Fitting a helical minibinder to a DUF86 protein

The chemical problem at this site was how to cover a broad surface of leucine, isoleucine and aromatic side chains while accommodating the charged and polar groups scattered around it. Burying hydrocarbon is generally favorable, but a polar group that loses its water usually needs a new partner. The target was a DUF86 domain-containing protein from Bacteroidota, possibly a single domain of it, and the binder was an 81-residue miniprotein that met it with two helices. All structures and outcomes here came from a structural model, so they are plausible predictions that no experiment has checked.

Target sequence: MSERNLSLLLTDIKVSIEKILEYTAGMTFESYEADSKTKDAVERNFEIIGEAASRITDDFKKLHPSVEWRIIKGLPEFYYSRIFWHQ

Starting binder sequence: DDEEDPDNPGERIGEKMAKVVKALFELMEAFVEILAKQADDDDKDKESVEEQKEEIEELMDKLLKFFKKMIAKKKKKKKKK

Backbone model:
């Protein structure tokens, strides 16, 4: 994977984090809990982050072992998990 | 070692979210390293890299504070039950 392709994937991740913060800006916990549209938008951006991270090559991941790749790879499963949103 | 409290599932979710935020922060630091490497070939990009580093640090701090605030509020709400 070229460094340019990697930069595009990492940019997608950064943009998705920015959107999560933008969508939740100024929200209280109560207002977020009650706002299913905002929850759906946040979910979609966590999915984008996990998908982009799954496209990052193993060679790059070996260069950055301090990154907990298992946690990032599991974001879509974690977010869809009944543990996070149903409990 | 962090002890998991089975009587407080909000704390378990909070620990997982803190790990998520930490992992994302380290990934974005790796992104900054890539940008800095590319800027060695173009002096104009050095100022942009420093701005992006500051943006990433601020972004990750805001994300951490958001999830910590959510977790703390959920913990108190359950205690008051």
């Amino acid at each position: 994977m070229s460094e340019r392709n990697l930069s595009l994937l990492l940019t997608d991740i950064k943009v998705s984090i920015e959107k999560i913060l933008e969508y939740t800006a100024g929200m209280t916990f109560e207002s977020y809990e009650a706002d299913s549209k905002t929850k759906d938008a946040v979910e979609r951006n966590f999915e984008i982050i996990g998908e982009a991270a799954s496209r990052i090559t193993d060679d790059f991941k070996k260069l950055h072992p301090s990154v907990e790749w298992r946690i990032i790879k599991g974001l879509p499963e974690f977010y869809y998990s009944r543990i996070f949103w149903h409990q | 070692d962090d002890e998991e409290d089975p009587d407080n599932p909000g704390e378990r979710i909070g620990e997982k979210m803190a790990k998520v935020v930490k992992a994302l922060f380290e990934l974005m630091e790796a992104f900054v390293e890539i940008l800095a490497k590319q800027a060695d070939d173009d002096d104009k990009d050095k100022e942009s890299v420093e701005e992006q580093k500051e943006e990433i640090e601020e972004l990750m701090d805001k994300l951490l504070k958001f999830f910590k605030k959510m977790i703390a509020k959920k913990k108190k709400k359950k205690k008051k039950k």

At the start, binder Val20, Leu24 and Leu27 on the first helix lay against a hydrophobic stretch that included target Ile13, Ile17, Trp69, Ile71 and Ile72. The second helix ran past target Leu21, Phe29 and Phe46. Every mutation was made in the binder, and each variant was compared with the reference, meaning the best design up to that point.

The first variant, methionine 17 to leucine, ranked about the same as the starting design and was not kept. The methionine had touched target Phe78 and Phe84, whereas the leucine touched Ile83 and Phe84. One hydrophobic contact apparently stood in for another.

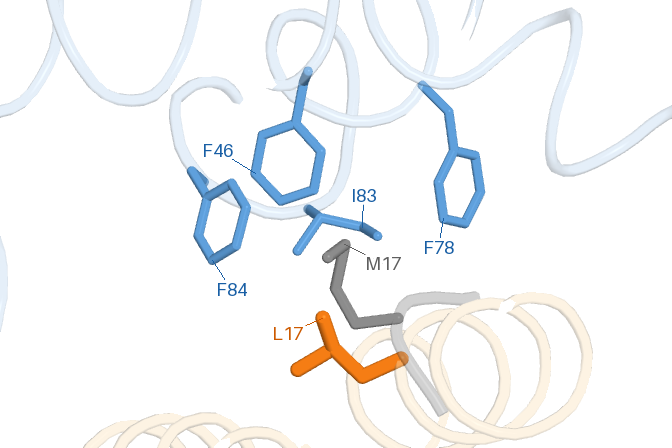
Methionine 17 to leucine near target Phe78, Ile83 and Phe84, with the old side chain in gray, the new one in orange and target residues in blue. These views use one predicted model apiece and draw its polar contacts as dashes; some don't hold up in repeat predictions, and the text doesn't count them.

Changing leucine 59 to histidine on the second helix also left the ranking where it was, and the leucine stayed. Both side chains rested against target Glu18 and Leu21. With one charged and one hydrophobic neighbor, this spot could plausibly accept a polar ring as readily as a hydrocarbon.

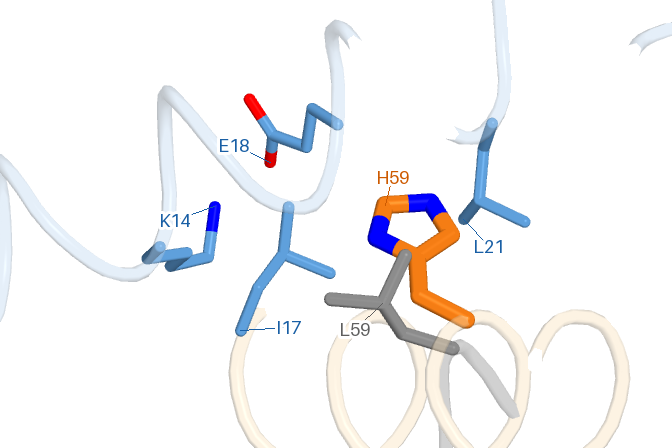
Leucine 59 to histidine, shown with target Lys14, Ile17, Glu18 and Leu21.

Lysine 73 to glycine ranked better and became the reference. The lysine had leaned on target Phe29, which the glycine hardly reached. Elsewhere, binder Lys77 met target Glu33 and binder Val20 met target Phe78, while some first-helix contacts disappeared. Removing a long side chain may have let the helices settle differently, but the contacts offered no clear explanation.

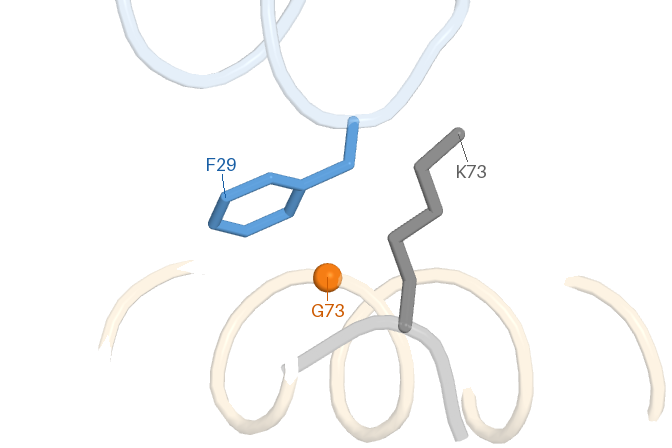
Lysine 73 to glycine beside target Phe29.

Alanine 23 to valine, leucine 59 to isoleucine and lysine 74 to phenylalanine together ranked level with the reference, so none was retained. Val23 added target Ile71 to the alanine's contact with Ile72, and Ile59 kept the leucine's partners. Phe74 stayed on target Phe29 and reached Trp85, but gave up the lysine's salt bridge to Glu33. Gains and losses may have cancelled.

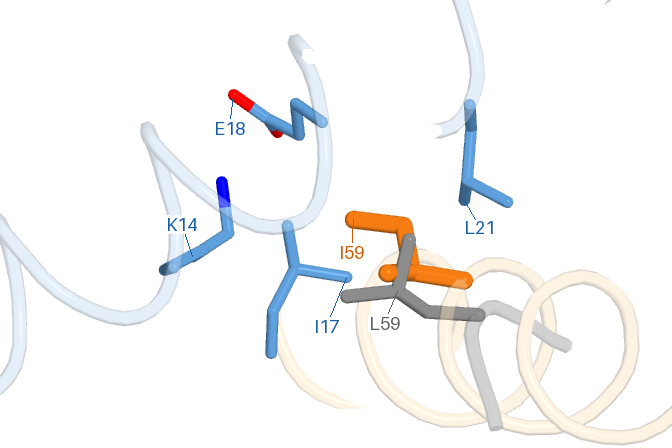
Leucine 59 to isoleucine among target Ile17, Glu18 and Leu21.

Alanine 23 to tyrosine, on its own, made no real difference to the ranking and was set aside. The ring extended beyond target Ile72 to Val67 and Glu68, and the tyrosine hydrogen-bonded to Glu68. However, binder Val20 lost target Ile71 and Phe78, and binder Leu27 lost target Leu10. A large residue evidently fitted here, perhaps at its neighbors' expense.

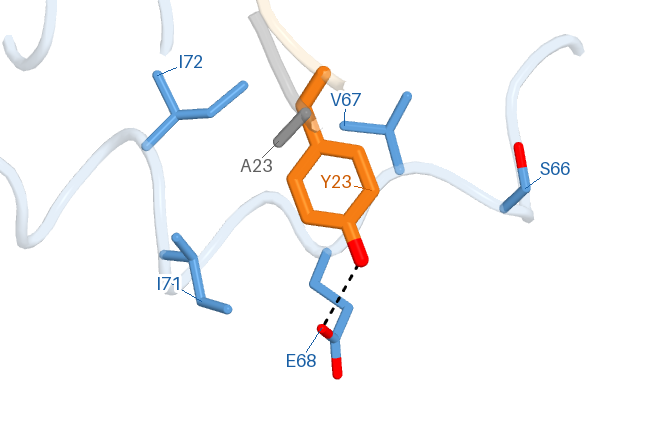
Alanine 23 to tyrosine with target Val67, Glu68 and Ile72.

With lysine 77 to arginine, the ranking again held steady and the reference stood. Arginine preserved the salt bridge to target Glu33 but lacked the lysine's contact with Phe29. Either positive side chain seemed able to serve that carboxylate.

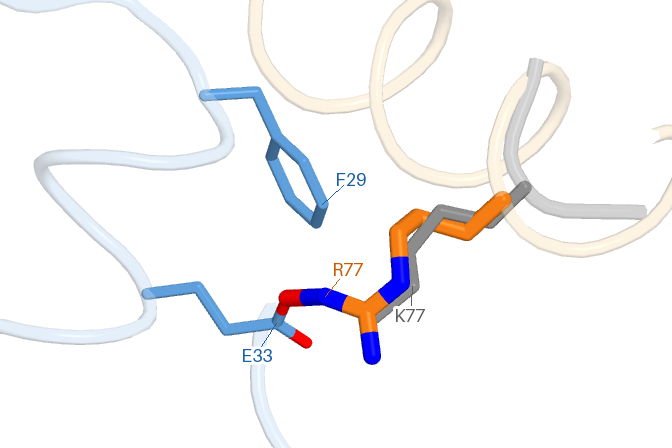
Lysine 77 to arginine next to target Phe29 and Glu33.

Glutamine 38 to arginine ranked neither better nor worse and was not adopted. The glutamine had only grazed target Glu3, while the arginine formed a hydrogen bond to Ser7. Such a bond at the edge of an interface competes with water, which may be why it added little.

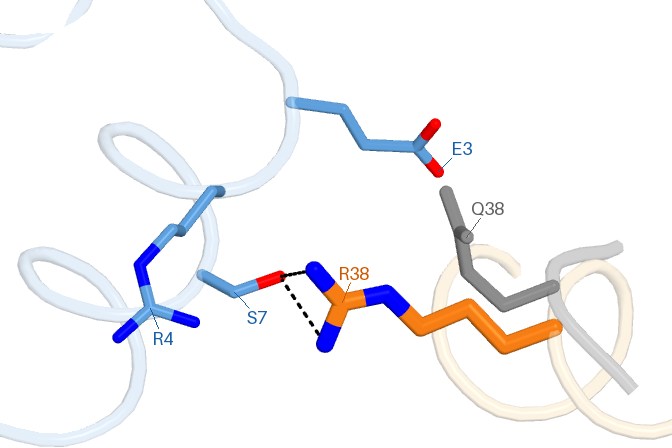
Glutamine 38 to arginine near target Glu3, Arg4 and Ser7.

The next variant combined methionine 28 to tryptophan, leucine 59 to tyrosine and isoleucine 71 to aspartate, and it ranked far worse. The binder shifted on the target. Trp28 kept target Lys14 but traded Ile13 for Ile17, and Tyr59 held Leu21 while losing Ile17 and Glu18. Neither residue at position 71 had a lasting target contact. Two bulky rings around the same target helix may have displaced the binder, though the aspartate could also have contributed. All three were discarded.

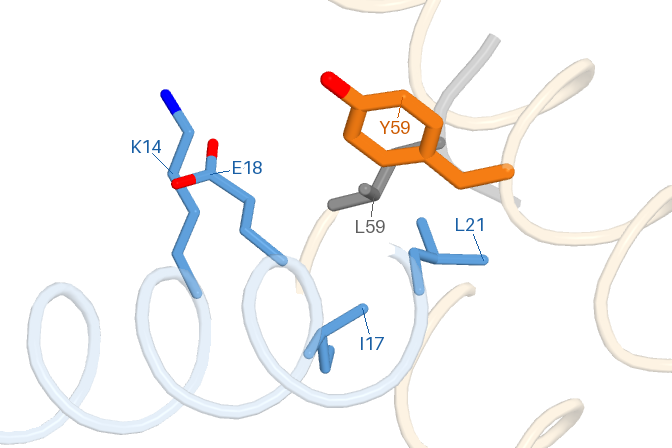
Leucine 59 to tyrosine, drawn with target Ile17, Glu18 and Leu21.

Alanine 23 to serine ranked better, and it was carried forward alongside Gly73. Where the alanine had touched target Ile72, the serine sat against Val67 and hydrogen-bonded to the backbone of Glu68. Binder Glu26 also gained a hydrogen bond to target His64. Tyrosine had brought bonds to these same target residues without any benefit, so the advantage probably lay in reaching the loop's backbone with very little bulk.

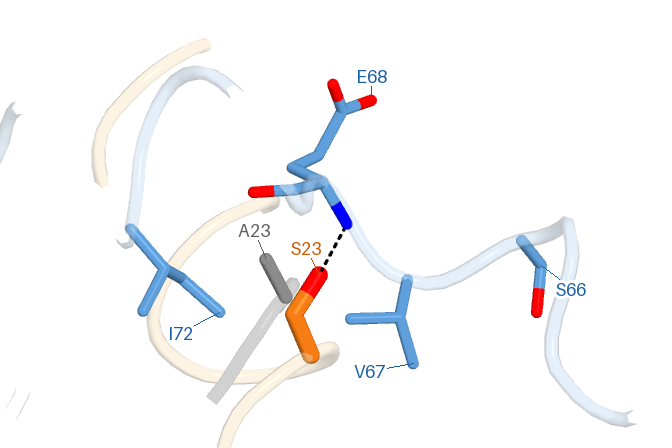
Alanine 23 to serine beside target Ser66, Val67, Glu68 and Ile72.

Serine 23 to leucine, isoleucine 34 to methionine and isoleucine 56 to lysine, made together, ranked far worse and were dropped. Leu23 touched more of the target, including Ile71 and Ile72, but could not make the serine's backbone hydrogen bond. Met34 spread from target Leu6 to Ser7 and Leu10. Lys56 lost the isoleucine's faint contact with target Lys14, possibly through charge repulsion. The lost hydrogen bond was a reasonable suspect, but the blame could not be divided.

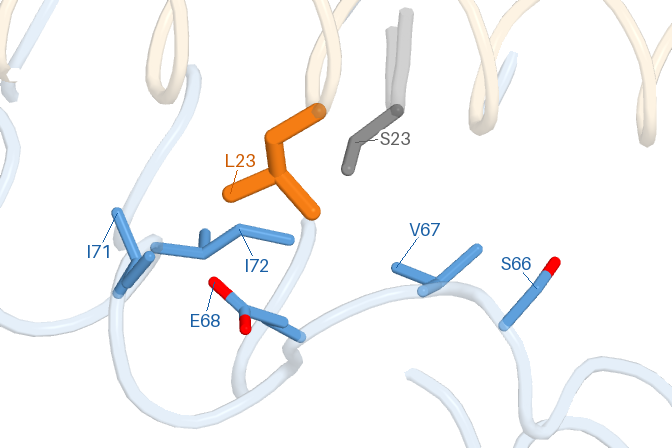
Serine 23 to leucine with target Val67, Glu68, Ile71 and Ile72.

A variant carrying isoleucine 13 to tyrosine, leucine 27 to valine and glutamine 52 to glutamate ranked worse, leaving the reference unchanged. Tyr13 touched target Ile83 in place of Arg82, Val27 kept Trp69 and added Val67, and Glu52 formed a salt bridge with Lys14. Meanwhile, binder Glu26 lost its hydrogen bond to target His64. The shorter valine may have filled its hydrophobic space less well, and the new ion pair did not rescue the combination.

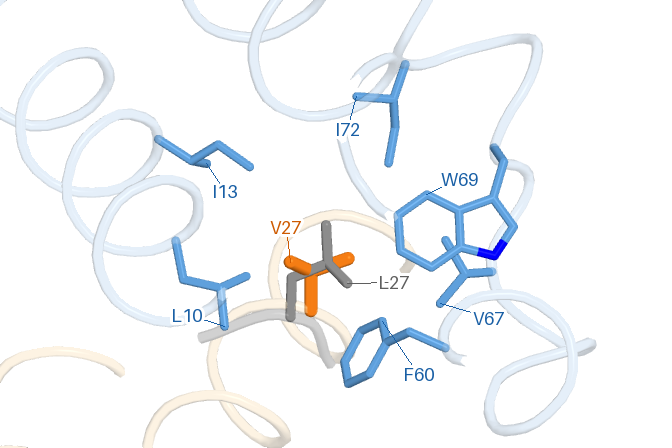
Leucine 27 to valine among target Leu10, Phe60, Val67 and Trp69.

Isoleucine 13 to valine ranked on a par with the reference and was not taken up. The valine still touched target Arg82 and also met Ile83, suggesting that the isoleucine's extra carbon mattered little.

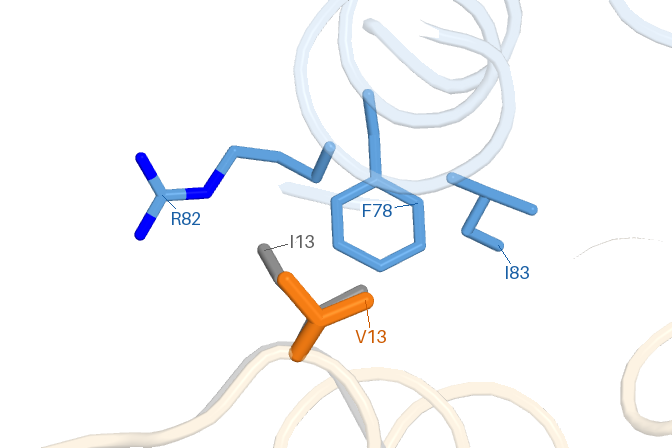
Isoleucine 13 to valine near target Phe78, Arg82 and Ile83.

Leucine 24 to methionine, leucine 27 to arginine and leucine 59 to valine produced a variant that ranked far worse and was rejected. The model could not place it reliably, so its new contacts were unknown. In the reference, Leu24 lay on target Ile17 and Ile72, Leu27 on Trp69, and Leu59 on Ile17, Glu18 and Leu21. Forcing a charge into the hydrophobic surroundings of position 27 was the likeliest cause, although it was not tested alone.

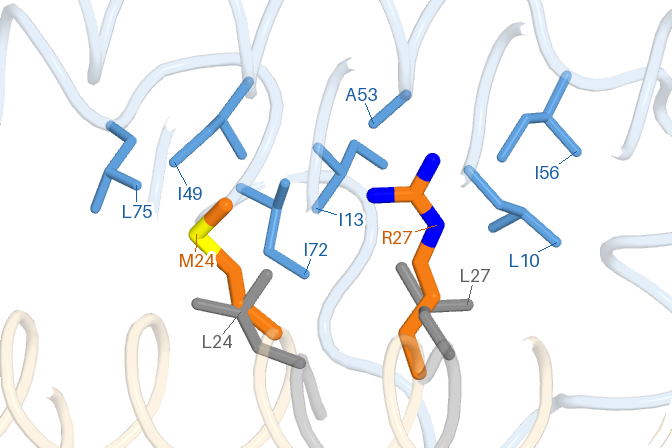
Leucine 27 to arginine and leucine 24 to methionine, laid onto the earlier design's pose, with target Leu10, Ile13, Ile49 and Ile72.

The ranking did not move for valine 20 to isoleucine, and the valine remained. The isoleucine kept target Ile71 and extended to Leu75 and Phe78. There was apparently room for another carbon, but the added contact brought no predicted benefit.

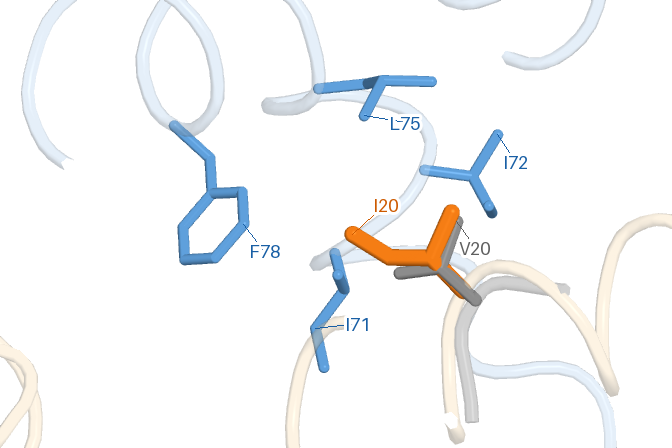
Valine 20 to isoleucine facing target Ile71, Leu75 and Phe78.

Methionine 28 to phenylalanine ranked worse and was not kept. The ring retained target Ile13 and Lys14 but exchanged Leu10 for Ile17, and binder Glu26 lost its hold on target His64. A rigid aromatic probably fitted against this target helix less easily than a flexible methionine, which also agreed with the earlier tryptophan variant.

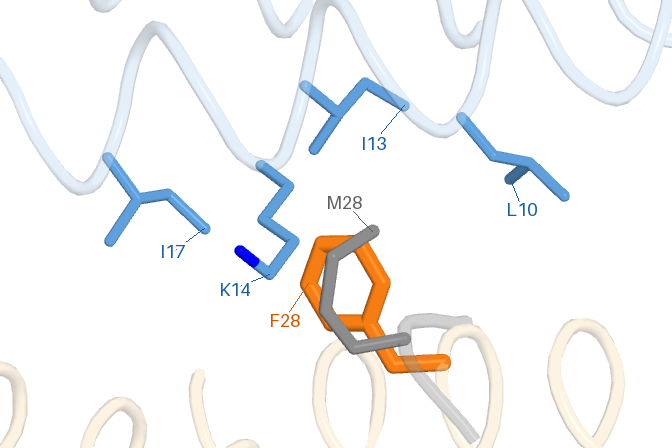
Methionine 28 to phenylalanine against target Leu10, Ile13, Lys14 and Ile17.

Phenylalanine 31 to asparagine, isoleucine 71 to leucine and lysine 74 to arginine together ranked better, and all three entered the reference. Phe31 had covered target Leu10, Thr11 and Lys14; the asparagine kept Leu10 and hydrogen-bonded to Ser7 and Thr11, a sensible match of an amide to hydroxyl-bearing residues. Leu71 reached target Ile83, where the isoleucine had no consistent partner. Lys74 had bonded to the backbone of target Arg82 and Ile83, whereas Arg74 bonded to that of Arg82 and Trp85 and lay along Arg82 and Ile83. Any of the three could have supplied the gain.

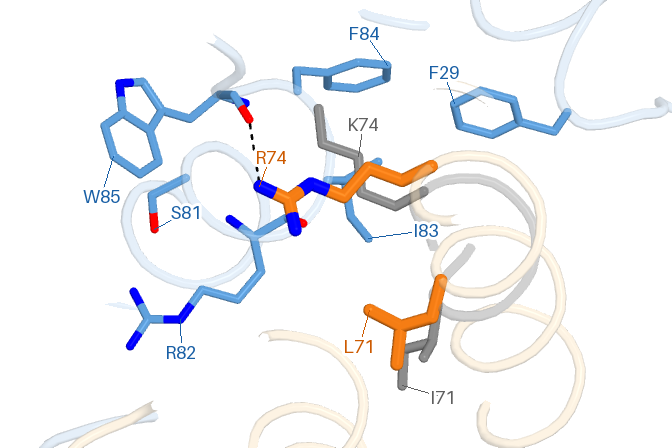
Lysine 74 to arginine and isoleucine 71 to leucine beside target Arg82, Ile83 and Trp85.

Lysine 19 to arginine, phenylalanine 25 to glutamine and methionine 28 to leucine ranked much like the new reference, which stayed in place. Arg19 turned a simple contact with target Glu68 into a salt bridge, and position 25 had no regular target partner before or after. Leu28 kept target Ile13 and Lys14 but lost Leu10. An aliphatic replacement thus seemed tolerable at position 28, at least in this company.

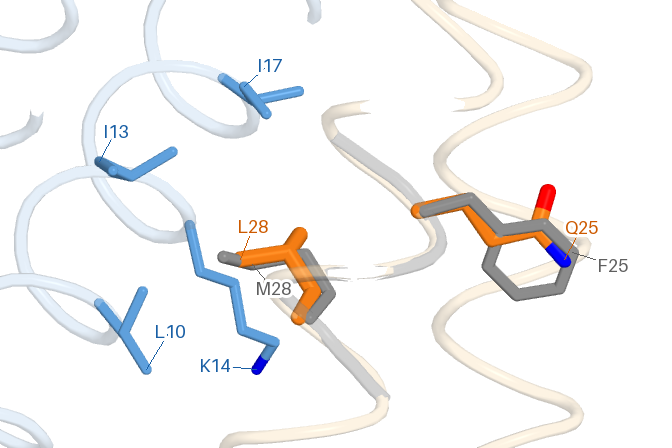
Methionine 28 to leucine and phenylalanine 25 to glutamine, with target Leu10, Ile13 and Lys14.

Leucine 24 to aspartate, isoleucine 56 to phenylalanine and leucine 71 to arginine ranked far worse as a set and were abandoned. No dependable binding arrangement emerged. The original side chains had touched target Ile17 and Ile72 from position 24, Lys14 from position 56, and Ile83 from position 71. A carboxylate between isoleucines would lose water without finding a partner, making Asp24 a strong suspect, though the other two mutations may have added to the damage.

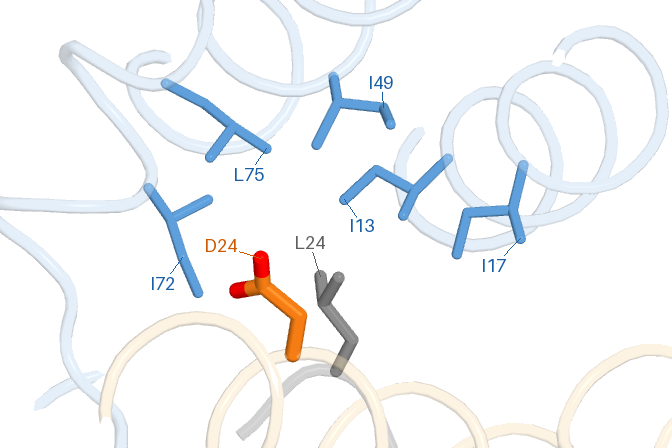
Leucine 24 to aspartate, laid onto the earlier design's pose, among target Ile17, Ile49, Ile72 and Leu75.

Valine 20 to methionine, glutamate 26 to alanine and phenylalanine 67 to alanine ranked worse and were not retained. Met20 touched target Ile71 just as the valine had. Ala26 gave up the glutamate's hydrogen bonds to target His64 and Ser66, and Ala67 lost the ring's contacts with target Phe46 and Tyr79. The two truncations probably accounted for the decline, in unknown proportions.

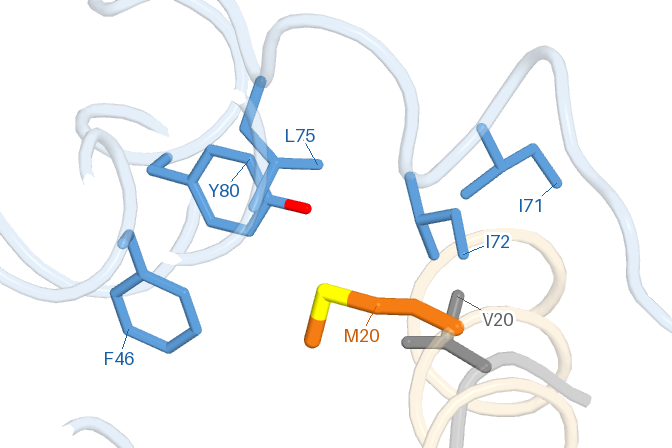
Valine 20 to methionine near target Ile71, Ile72 and Leu75.

The best design overall carried five mutations: alanine 23 to serine, phenylalanine 31 to asparagine, isoleucine 71 to leucine, lysine 73 to glycine and lysine 74 to arginine. It ranked far better than the start, and its interface was predicted with confidence.

Final binder sequence: DDEEDPDNPGERIGEKMAKVVKSLFELMEANVEILAKQADDDDKDKESVEEQKEEIEELMDKLLKFFKKMLAGRKKKKKKK

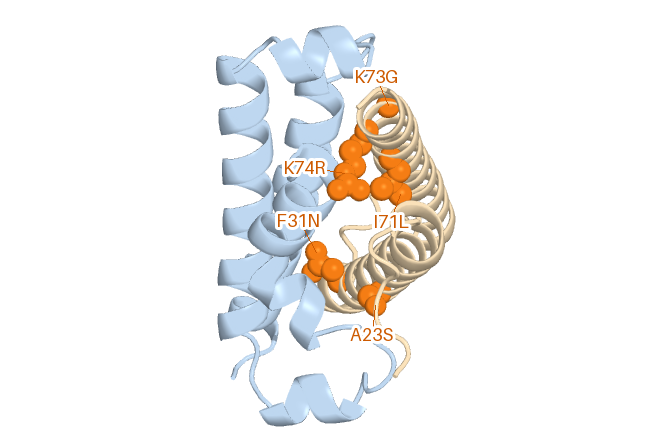
The whole final complex, with the target in pale blue, the binder in pale orange and the side chains that differ from the start as orange spheres.

For this target, the predictions favored a hydrophobic center bordered by well-placed hydrogen bonds. Binder Val20, Leu24, Leu27 and Met28 covered the aliphatic patch and target Trp69, while binder Phe66, Phe67 and Met70 covered the region around target Phe29, Phe46 and Tyr79. At the border, the model preferred a small hydroxyl at binder position 23 for the backbone of target Glu68, with binder Glu26 engaging target His64 and Ser66. It also preferred glycine to lysine at position 73. Binder Asn31, Leu71 and Arg74 were favored as a group, offering an amide to target Ser7 and Thr11, a hydrocarbon to Ile83, and hydrogen-bond donors to the backbone of Arg82 and Trp85.

Binder positions 13, 17, 20, 59 and 77 tolerated modest substitutions, and extra contacts or salt bridges did not reliably improve the ranking. The predictions argued against an aromatic ring at position 28. On the less direct evidence of combined mutations, they also argued against charges at positions 24, 27 and 71, replacing Ser23 with leucine, and cutting Glu26 and Phe67 back to alanine.